# Design review: a minibinder against Corynebacterium sucrase ferredoxin

Target, sucrase ferredoxin from Corynebacterium (possibly a single domain): MPTQRNPRAGQCVTPPGARTDVSENLDAATLCSSGSNEPLPGTAKPGRVVLALEHFGGWGRDILDGEALGEELTAQVKAYLAEHGAQLQFIRKPGKAGQERQERSTRSLYIAWCTGTTDSTPVLERLEITEPADLLSVDLSQPGNTPGAEREDGSLLLVCTHGKRDRCCAVFGRPVALELAQRYSNVWESSHTKGHRFAPSMILLPSNYSYGHLTTDQAAAVLDAAATNRIALTGNRGKGTLDPASQVAELAVLTELTDDHTVDADLLNVYRPGDTTPAHLAGKGPKEKERTTRTVELDTDTAELGADSATPTRWTVHLEQQVVGPVISSCGDPSKNSTVWVPVSVTPLP

Starting binder, 84 residues: GIDRAELEAALGPDTPFSAEAVMRDGVSNEELLWFRRRINALIPQIDAAEEGSSRSRELLRRNRELRARKRVLLLARRRARRAR

In silico complex, binder last:
Amino acid sequence: MPTQRNPRAGQCVTPPGARTDVSENLDAATLCSSGSNEPLPGTAKPGRVVLALEHFGGWGRDILDGEALGEELTAQVKAYLAEHGAQLQFIRKPGKAGQERQERSTRSLYIAWCTGTTDSTPVLERLEITEPADLLSVDLSQPGNTPGAEREDGSLLLVCTHGKRDRCCAVFGRPVALELAQRYSNVWESSHTKGHRFAPSMILLPSNYSYGHLTTDQAAAVLDAAATNRIALTGNRGKGTLDPASQVAELAVLTELTDDHTVDADLLNVYRPGDTTPAHLAGKGPKEKERTTRTVELDTDTAELGADSATPTRWTVHLEQQVVGPVISSCGDPSKNSTVWVPVSVTPLP
Amino acid sequence: GIDRAELEAALGPDTPFSAEAVMRDGVSNEELLWFRRRINALIPQIDAAEEGSSRSRELLRRNRELRARKRVLLLARRRARRAR
């Protein structure tokens, strides 16, 4: 069976940081992300609390391998993140603006509580800190507990450009981030977003929707939707507060609610106590980890579709696992099979 | 429950709705649709406005105000449905 992958997709011949303008001269079929036919839904990077720390130096191959922060601080940060169930991203402003920011005496730290409860909305705060170690002083128990942290009303779009981790992020992500930054003040280059094969790969905070394969115009549409509390569906990989099956189920339901590829975020009411496997509980126990089928129930609040709308307020999504592959997850890696969840029915309650 | 003062602030003087009636009867579709229609009317104006202009900032501020008020009502309704 012929594949759409270019035989050279896994070879990433240009190292990260090369002077080559990667956006102008690349055949999309020659890189691992350009040849992928893997479905995007269910592939989001998990994260319930995400720290985004402006870091000016090199990011290393892995931001927590000791190269960027040194071994001692890296160990402390790892323990801190593990204690709070938190994730770390390094960020920087694209292009010349990022270089100019290195002259400042402070750096930005964003704190995103991406939440999974129906009584709370995602919260984004910003804190200016002097040294990376200052992040250890942030109280991650809830928003509002850290002196000097200010609530942010908007969102951030993190564009993976972590070329030392994977060339496809630099090749596809850097040009998009640079173009977007000319129009938007809330675009940041970011370290690894768990999706090099989907480059340009992005995370929107604080909602924690991930995106892949976006053009610059499609990424701008994500930012425009976020500014008016809408969820953009084109290129959407799912919400990182949900497990993969629930990500797929949520997107399948949202697709039923729109003709224009955006959905008012207020329609979404996905958590119900005692009824479903919430995303953070999925996969408990050996039998749950071995399942090849799932059923996910979701609520939507469809009052806003009109008085005569028959649109349901509860949905059942039946899913099956399918093997896809072989895929190349990162440039230079061997091919391997991956599994995805596929919605096989999306049924409103009778 | 919702705090009466919070509900009064969310409904505001510009809506036709009574905080007393909403507290008694719960949040209905009519309240949420009132906000949706006005929020939806702003979206094409926001999308057409020049980024960073004073008009764009004013439209986004009004959008955030209407959405925050609607959010109070939406969360109150969700809490009431869970309490049943």
């Amino acid at each position: 069976m012929p594949t759409q992958r270019n035989p050279r997709a896994g070879q990433c011949v240009t190292p990260p940081g090369a002077r080559t303008d990667v956006s102008e001269n690349l055949d999309a079929a020659t890189l691992c992300s350009s040849g992928s036919n893997e479905p995007l839904p269910g592939t989001a990077k998990p994260g319930r609390v995400v720290l985004a720390l402006e870091h000016f130096g090199g990011w290393g191959r892995d931001i927590l391998d000791g190269e960027a922060l040194g071994e001692e601080l890296t160990a402390q940060v790892k323990a801190y993140l593990a204690e709070h169930g938190a994730q770390l991203q390094f960020i920087r402003k694209p292009g010349k603006a990022g270089q100019e920011r290195q002259e400042r005496s402070t750096r930005s730290l964003y704190i995103a509580w991406c939440t999974g409860t129906t009584d709370s909305t995602p919260v984004l705060e910003r804190l200016e800190i002097t040294e990376p170690a200052d992040l250890l002083s942030v109280d991650l128990s809830q928003p509002g507990n850290t002196p000097g942290a200010e609530r942010e009303d908007g969102s951030l779009l993190l564009v993976c450009t972590h070329g030392k981790r994977d060339r496809c992020c630099a090749v596809f992500g850097r040009p998009v981030a640079l173009e977007l930054a000319q129009r938007y003040s809330n675009v940041w280059e970011s370290s690894h977003t768990k999706g090099h094969r989907f480059a340009p790969s992005m995370i929107l905070l604080p909602s924690n929707y991930s995106y892949g394969h976006l053009t610059t115009d499609q990424a701008a549409a994500v930012l425009d939707a976020a500014a008016t509390n809408r969820i953009a569906l084109t290129g959407n990989r799912g919400k990182g507060t949900l497990d993969p099956a629930s990500q797929v189920a949520e997107l399948a339901v949202l697709t039923e609610l729109t003709d224009d590829h955006t959905v008012d975020a207020d329609l979404l009411n996905v958590y119900r106590p005692g009824d479903t496997t919430p995303a953070h509980l999925a996969g408990k126990g050996p039998k749950e980890k071995e399942r090849t089928t799932r059923t996910v129930e979701l609520d939507t609040d469809t009052a806003e579709l009109g008085a005569d709308s028959a649109t349901p307020t509860r949905w059942t999504v039946h899913l099956e696992q399918q093997v896809v592959g072989p895929v190349i997850s990162s440039c230079g890696d061997p091919s391997k099979n991956s599994t995805v969840w596929v919605p096989v029915s999306v049924t409103p309650l009778p | 429950g919702i705090d009466r003062a919070e509900l009064e602030a969310a409904l505001g003087p510009d809506t036709p709705f009574s905080a007393e009636a909403v507290m008694r009867d719960g949040v209905s579709n009519e309240e949420l649709l009132w906000f949706r229609r006005r929020i939806n009317a702003l979206i094409p104006q926001i999308d057409a406005a020049e980024e960073g202009s004073s008009r764009s900032r004013e439209l986004l501020r009004r959008n955030r105000e209407l959405r925050a008020r609607k959010r109070v009502l939406l969360l109150a309704r969700r809490r009431a449905r869970r309490a049943r």

The starting binder met the target through its helices 3 and 4. The target's site included a patch running from A227 to R230, an acidic cluster of D264, D266, D301 and E304, and a loop around D119. No binder here was made or assayed; all structures and outcomes were computed.

Each variant was built on the best design so far, the incumbent, and compared with it. All swaps were in the binder.

## 1. D47->L

D47, in helix 3, formed a salt bridge with the target's R230. Adding D47->L was predicted to weaken binding, and the starting design stayed. The variant could not be placed reliably on the target, possibly because leucine left that arginine without a partner charge.

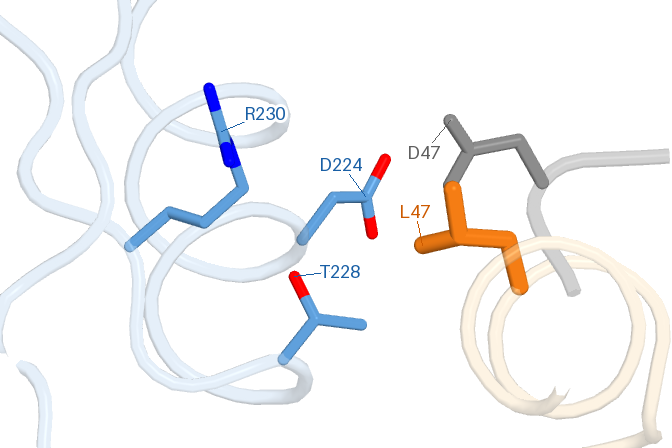
D47->L beside target D224, T228 and R230, with the old side chain gray, the new one orange and target residues blue. Only one of the repeated predictions is pictured each time, with dashes for its possible hydrogen bonds; the text follows the consensus of the predictions, so the two can differ.

## 2. L33->A

L33, in helix 3, lay against the target's A303, E304 and G306. The variant was computed to be affinity-preserving and was not adopted. Alanine only grazed target E304, while binder N29 gained a hydrogen bond to the backbone of target A303. The leucine's bulk seemed dispensable, perhaps because neighbors compensated.

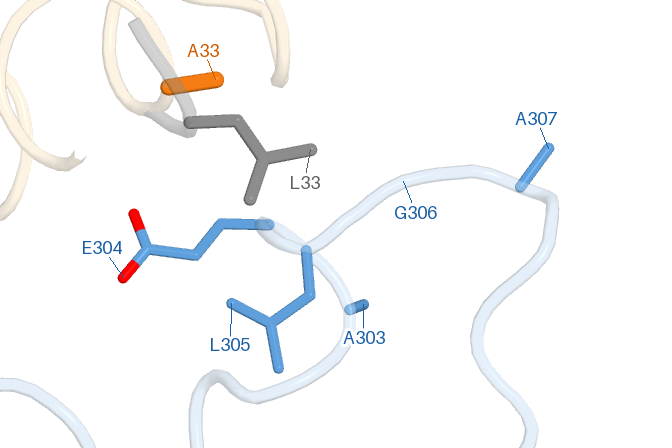
L33->A beside target A303 through A307.

## 3. E51->H

E51, in a binder loop, made glancing contact with the target's R183 and Y184. With E51->H introduced, predicted affinity rose, and the variant became the incumbent. Histidine rested against both residues and hydrogen-bonded to the backbone of R183. Its ring probably offered a better packing surface than glutamate had.

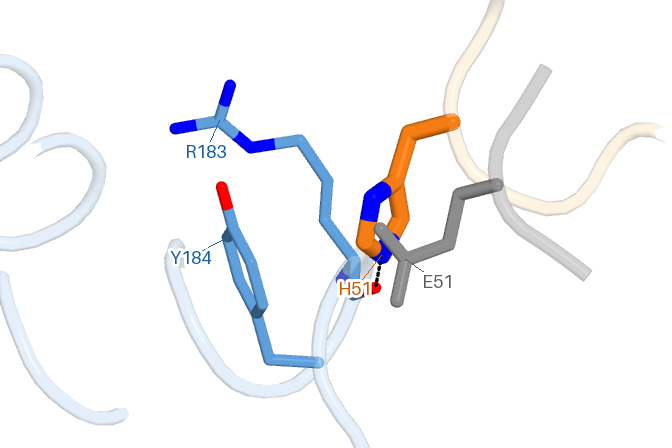
E51->H beside target R183 and Y184.

## 4. I43->V, R77->W and R78->F

I43, in helix 3, touched target T228 and R230. In helix 4, R77 paired with target D301, and R78 hydrogen-bonded to target N269 and the D266 backbone. So edited, the binder was expected to bind far less strongly, and the swaps were dropped. No dependable bound arrangement emerged. Replacing two arginines with aromatics beside an acidic surface was a plausible cause, though no swap was isolated here.

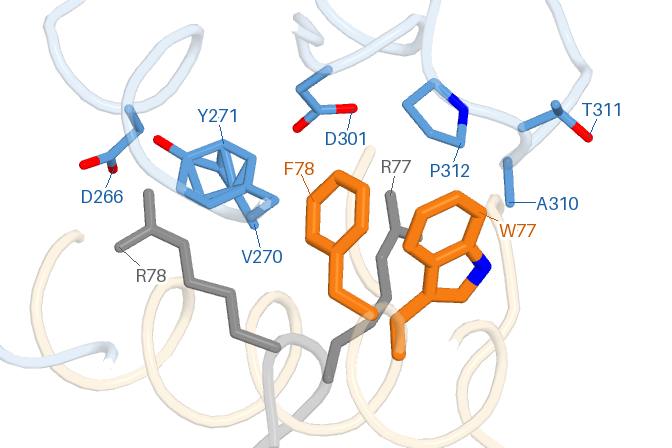
R77->W and R78->F near target D266, V270, D301 and P312.

## 5. R71->K

R71, in helix 4, held no consistent target contact in this incumbent's model. Adding R71->K made little difference to predicted binding, so the incumbent stood. Lysine touched target T121 and formed a salt bridge with D266, as arginine had in the starting design. Either cation appeared adequate.

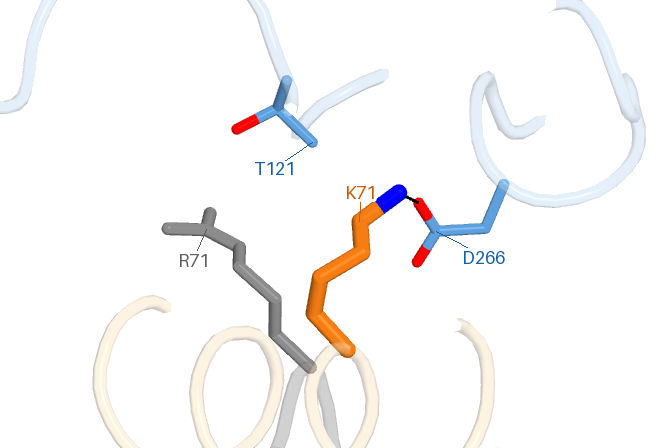
R71->K beside target T121 and D266.

## 6. I46->N

I46, in helix 3, sat against the target's T228. The variant was computed to be sharply affinity-lowering and was discarded. Its position on the target was uncertain. A polar amide was probably a poor substitute for hydrocarbon against the threonine, and asparagine also tends to destabilize helices.

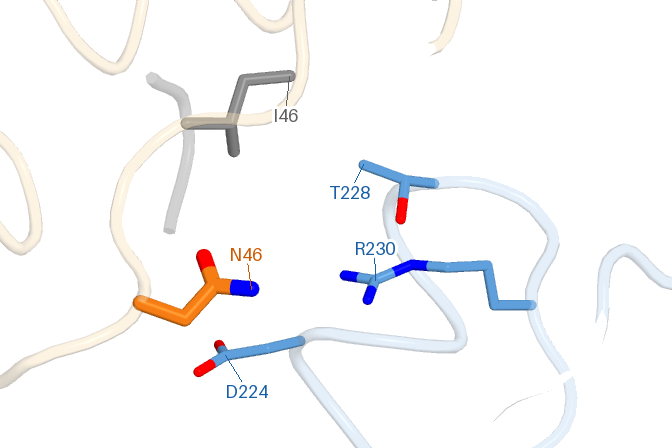
I46->N, overlaid on the earlier design's pose, beside target D224, T228 and R230.

## 7. R67->T

R67, in helix 4, hydrogen-bonded to the backbone of target A227 and touched T228 and N229. With R67->T introduced, predicted affinity rose greatly, giving a new incumbent. Threonine kept only the contact with target N229, so the contacts did not explain the gain. The long arginine may have been awkward to accommodate.

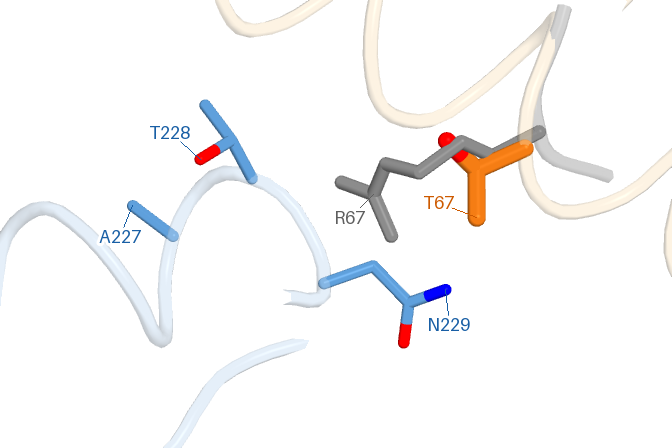
R67->T beside target A227, T228 and N229.

## 8. Q45->R, I46->V and R71->K

Q45, in helix 3, had no lasting target contact, and I46 now only brushed target T228. R71 here touched target T121 and paired with D266. With these swaps, the binder was expected to bind more strongly, and all three were carried forward.

Valine settled against target T228, lysine kept the arginine's contacts, and R45 found no regular partner. Valine's fit was a possible explanation, but its share could not be separated from the others.

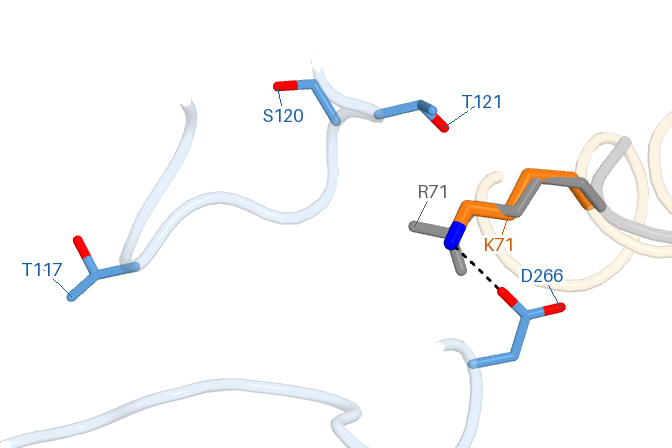
R71->K beside target T117, S120, T121 and D266.

## 9. N29->E, V46->I and K70->R

N29, in helix 3, hydrogen-bonded to target T302 and the backbone of A307, D308 and S309. V46 touched target T228, while K70, in helix 4, formed salt bridges with target D264, D266 and E304. Adding these swaps was predicted to weaken binding, and none was kept.

Glutamate lost the hydrogen bonds, isoleucine still met target T228, and arginine paired only with target E304. Either depleted polar network could have accounted for the decline.

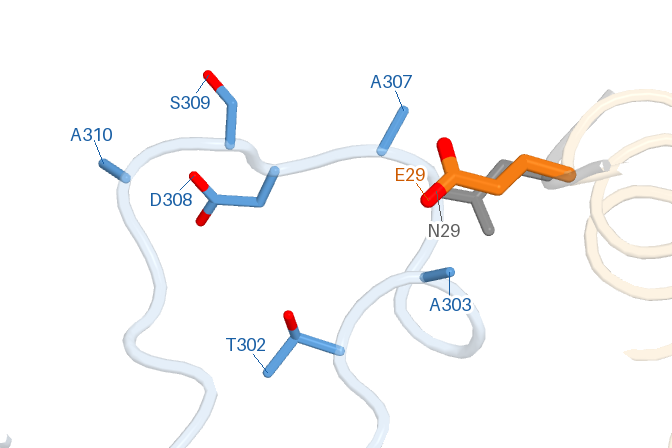
N29->E beside target T302, A303 and A307 through A310.

## 10. R36->H

R36, in helix 3, formed salt bridges with target D264 and E304 and hydrogen-bonded to the latter's backbone. The variant was modelled as affinity-lowering and set aside. Histidine scarcely reached target E304, probably being too short and too weakly charged to span the two acids.

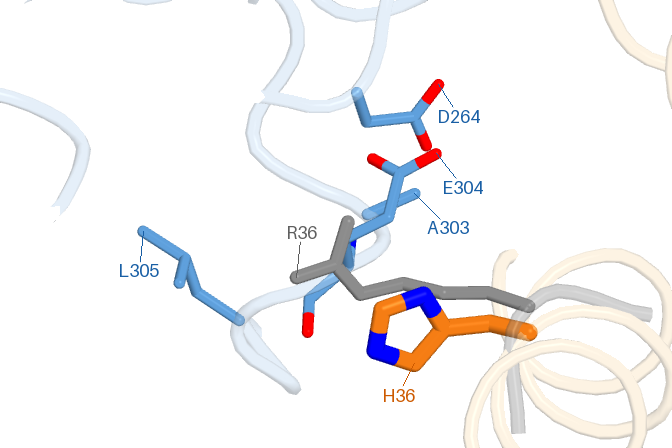
R36->H beside target D264, A303, E304 and L305.

## 11. R45->E, L60->R and T67->R

R45 had no regular target partner, while L60 and T67, in helix 4, rested on target A227 and N229 respectively. With these swaps introduced, predicted affinity fell steeply, and the incumbent remained. No trustworthy complex was obtained. Restoring R67 undid an earlier gain and likely contributed, though a bulky charge at position 60 or an added acid near this acidic site could also have hurt.

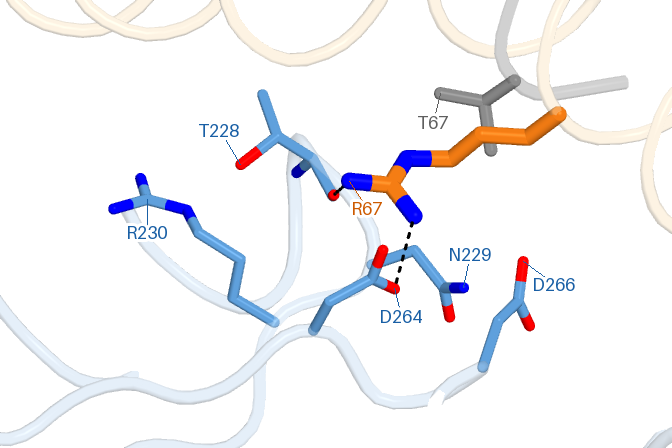
T67->R near target T228, N229, R230, D264 and D266.

## 12. V46->I, H51->A and N63->L

V46 and helix 4's N63 both touched target T228, and H51 leaned on target Y184. So edited, the binder was expected to bind much less strongly, and the variant was dropped. I46 barely reached target T228, L63 still lay against it, and A51 had no stable contact. Binder R36 also lost its salt bridge to target E304. Removing the histidine ring plausibly mattered, but blame could not be apportioned.

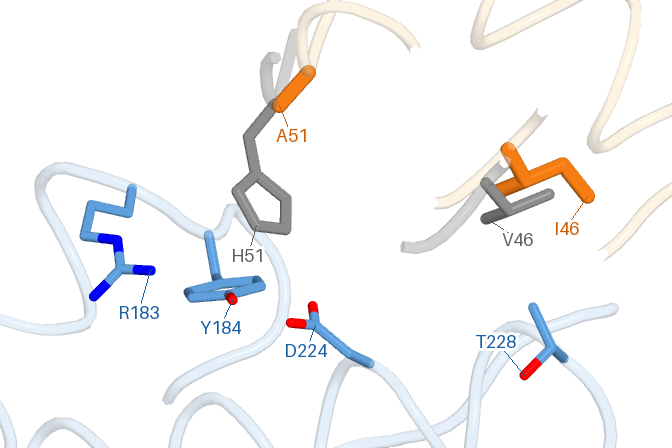
H51->A and V46->I with target R183, Y184, D224 and T228.

## 13. N29->D, I43->W and L75->R

N29 held its hydrogen bonds to target T302 and the following loop, I43 touched target T228 and R230, and L75, in helix 4, touched target D119 and S120. Adding these swaps was predicted to make binding far weaker, so they were rejected. The variant had no reliable placement. Aspartate's side chain could not donate hydrogen bonds as asparagine's did, and tryptophan may have been too large, but neither explanation was isolated.

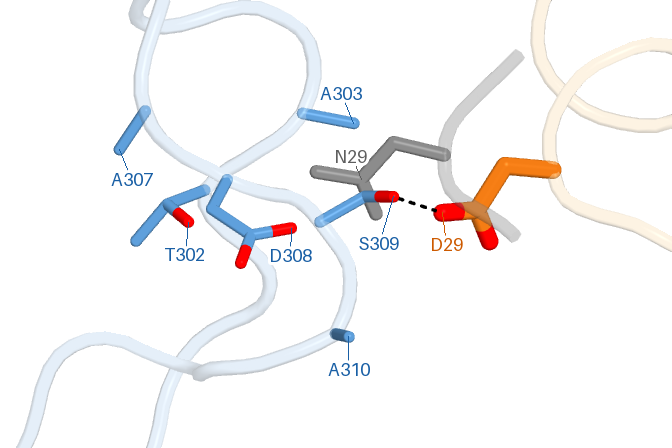
N29->D beside target T302, A303 and A307 through A310.

## 14. L74->H

L74, in helix 4, lay against the target's D266. The variant was computed to be strongly affinity-lowering, and leucine stayed. Histidine kept that contact and added hydrogen bonds to target D301 and E304, while binder L33 lost touch with target A303. These contacts hardly explained so large a loss. Burying a polar ring may have cost more than its hydrogen bonds returned.

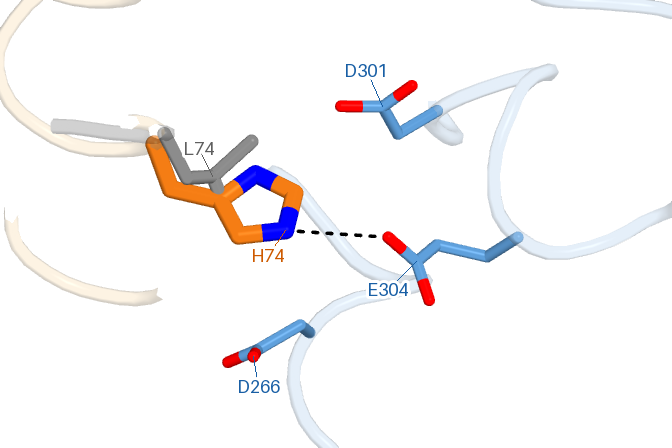
L74->H beside target D266, D301 and E304.

## 15. I43->V

I43 rested on the target's T228 and R230. With I43->V introduced alone, predicted affinity fell, and the incumbent was retained. Valine touched the same residues, leaving the cause unclear; one carbon smaller, it may have filled the space less well.

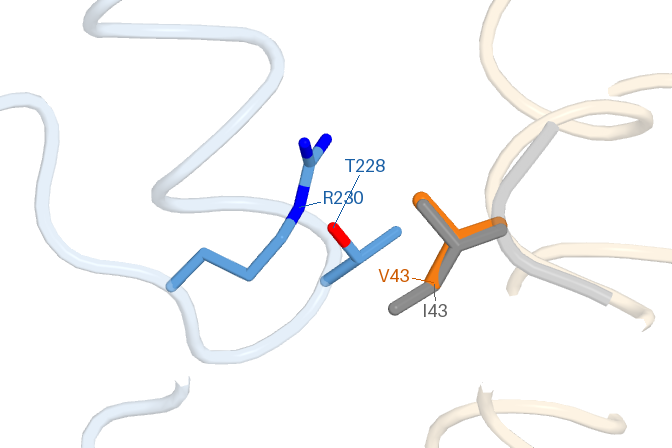
I43->V beside target T228 and R230.

## The resulting design and what the target wants

Variant 8 was the best overall: GIDRAELEAALGPDTPFSAEAVMRDGVSNEELLWFRRRINALIPRVDAAEHGSSRSRELLRRNRELTARKKVLLLARRRARRAR

It carried Q45->R, I46->V, E51->H, R67->T and R71->K. Its interface was modelled with confidence, and its predicted binding was far better than the starting design's.

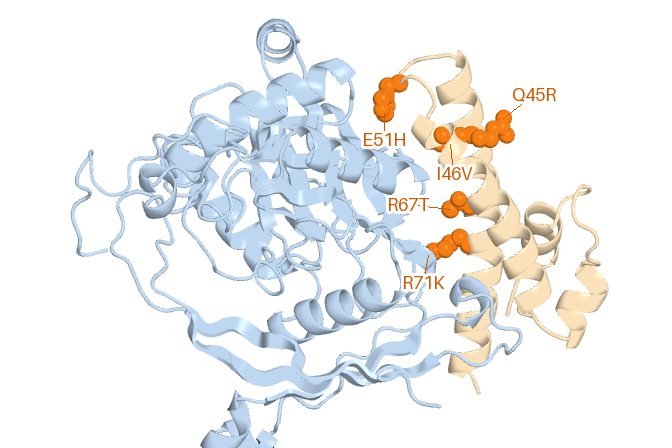
The whole final complex, with the target pale blue, the binder pale orange and side chains that differ from the start as orange spheres.

At the target's acidic cluster, the predictions favored long cations on the binder: R36, K70, R77 and R78, although only R36 was changed alone. Position 71 accepted lysine or arginine, while position 74 preferred leucine to histidine. Around target T228, they favored binder I43, a hydrophobic residue such as valine at 46, compact T67, and D47 opposite target R230. Toward the edges, they favored binder H51 against target Y184 and, on evidence from combined swaps only, the N29 amide against the target's loop backbone. Position 33 tolerated alanine.

The predictions argued against removing the binder's salt bridges at 36 and 47, restoring arginine at 67, shrinking I43, or placing polar side chains at 46 and 74.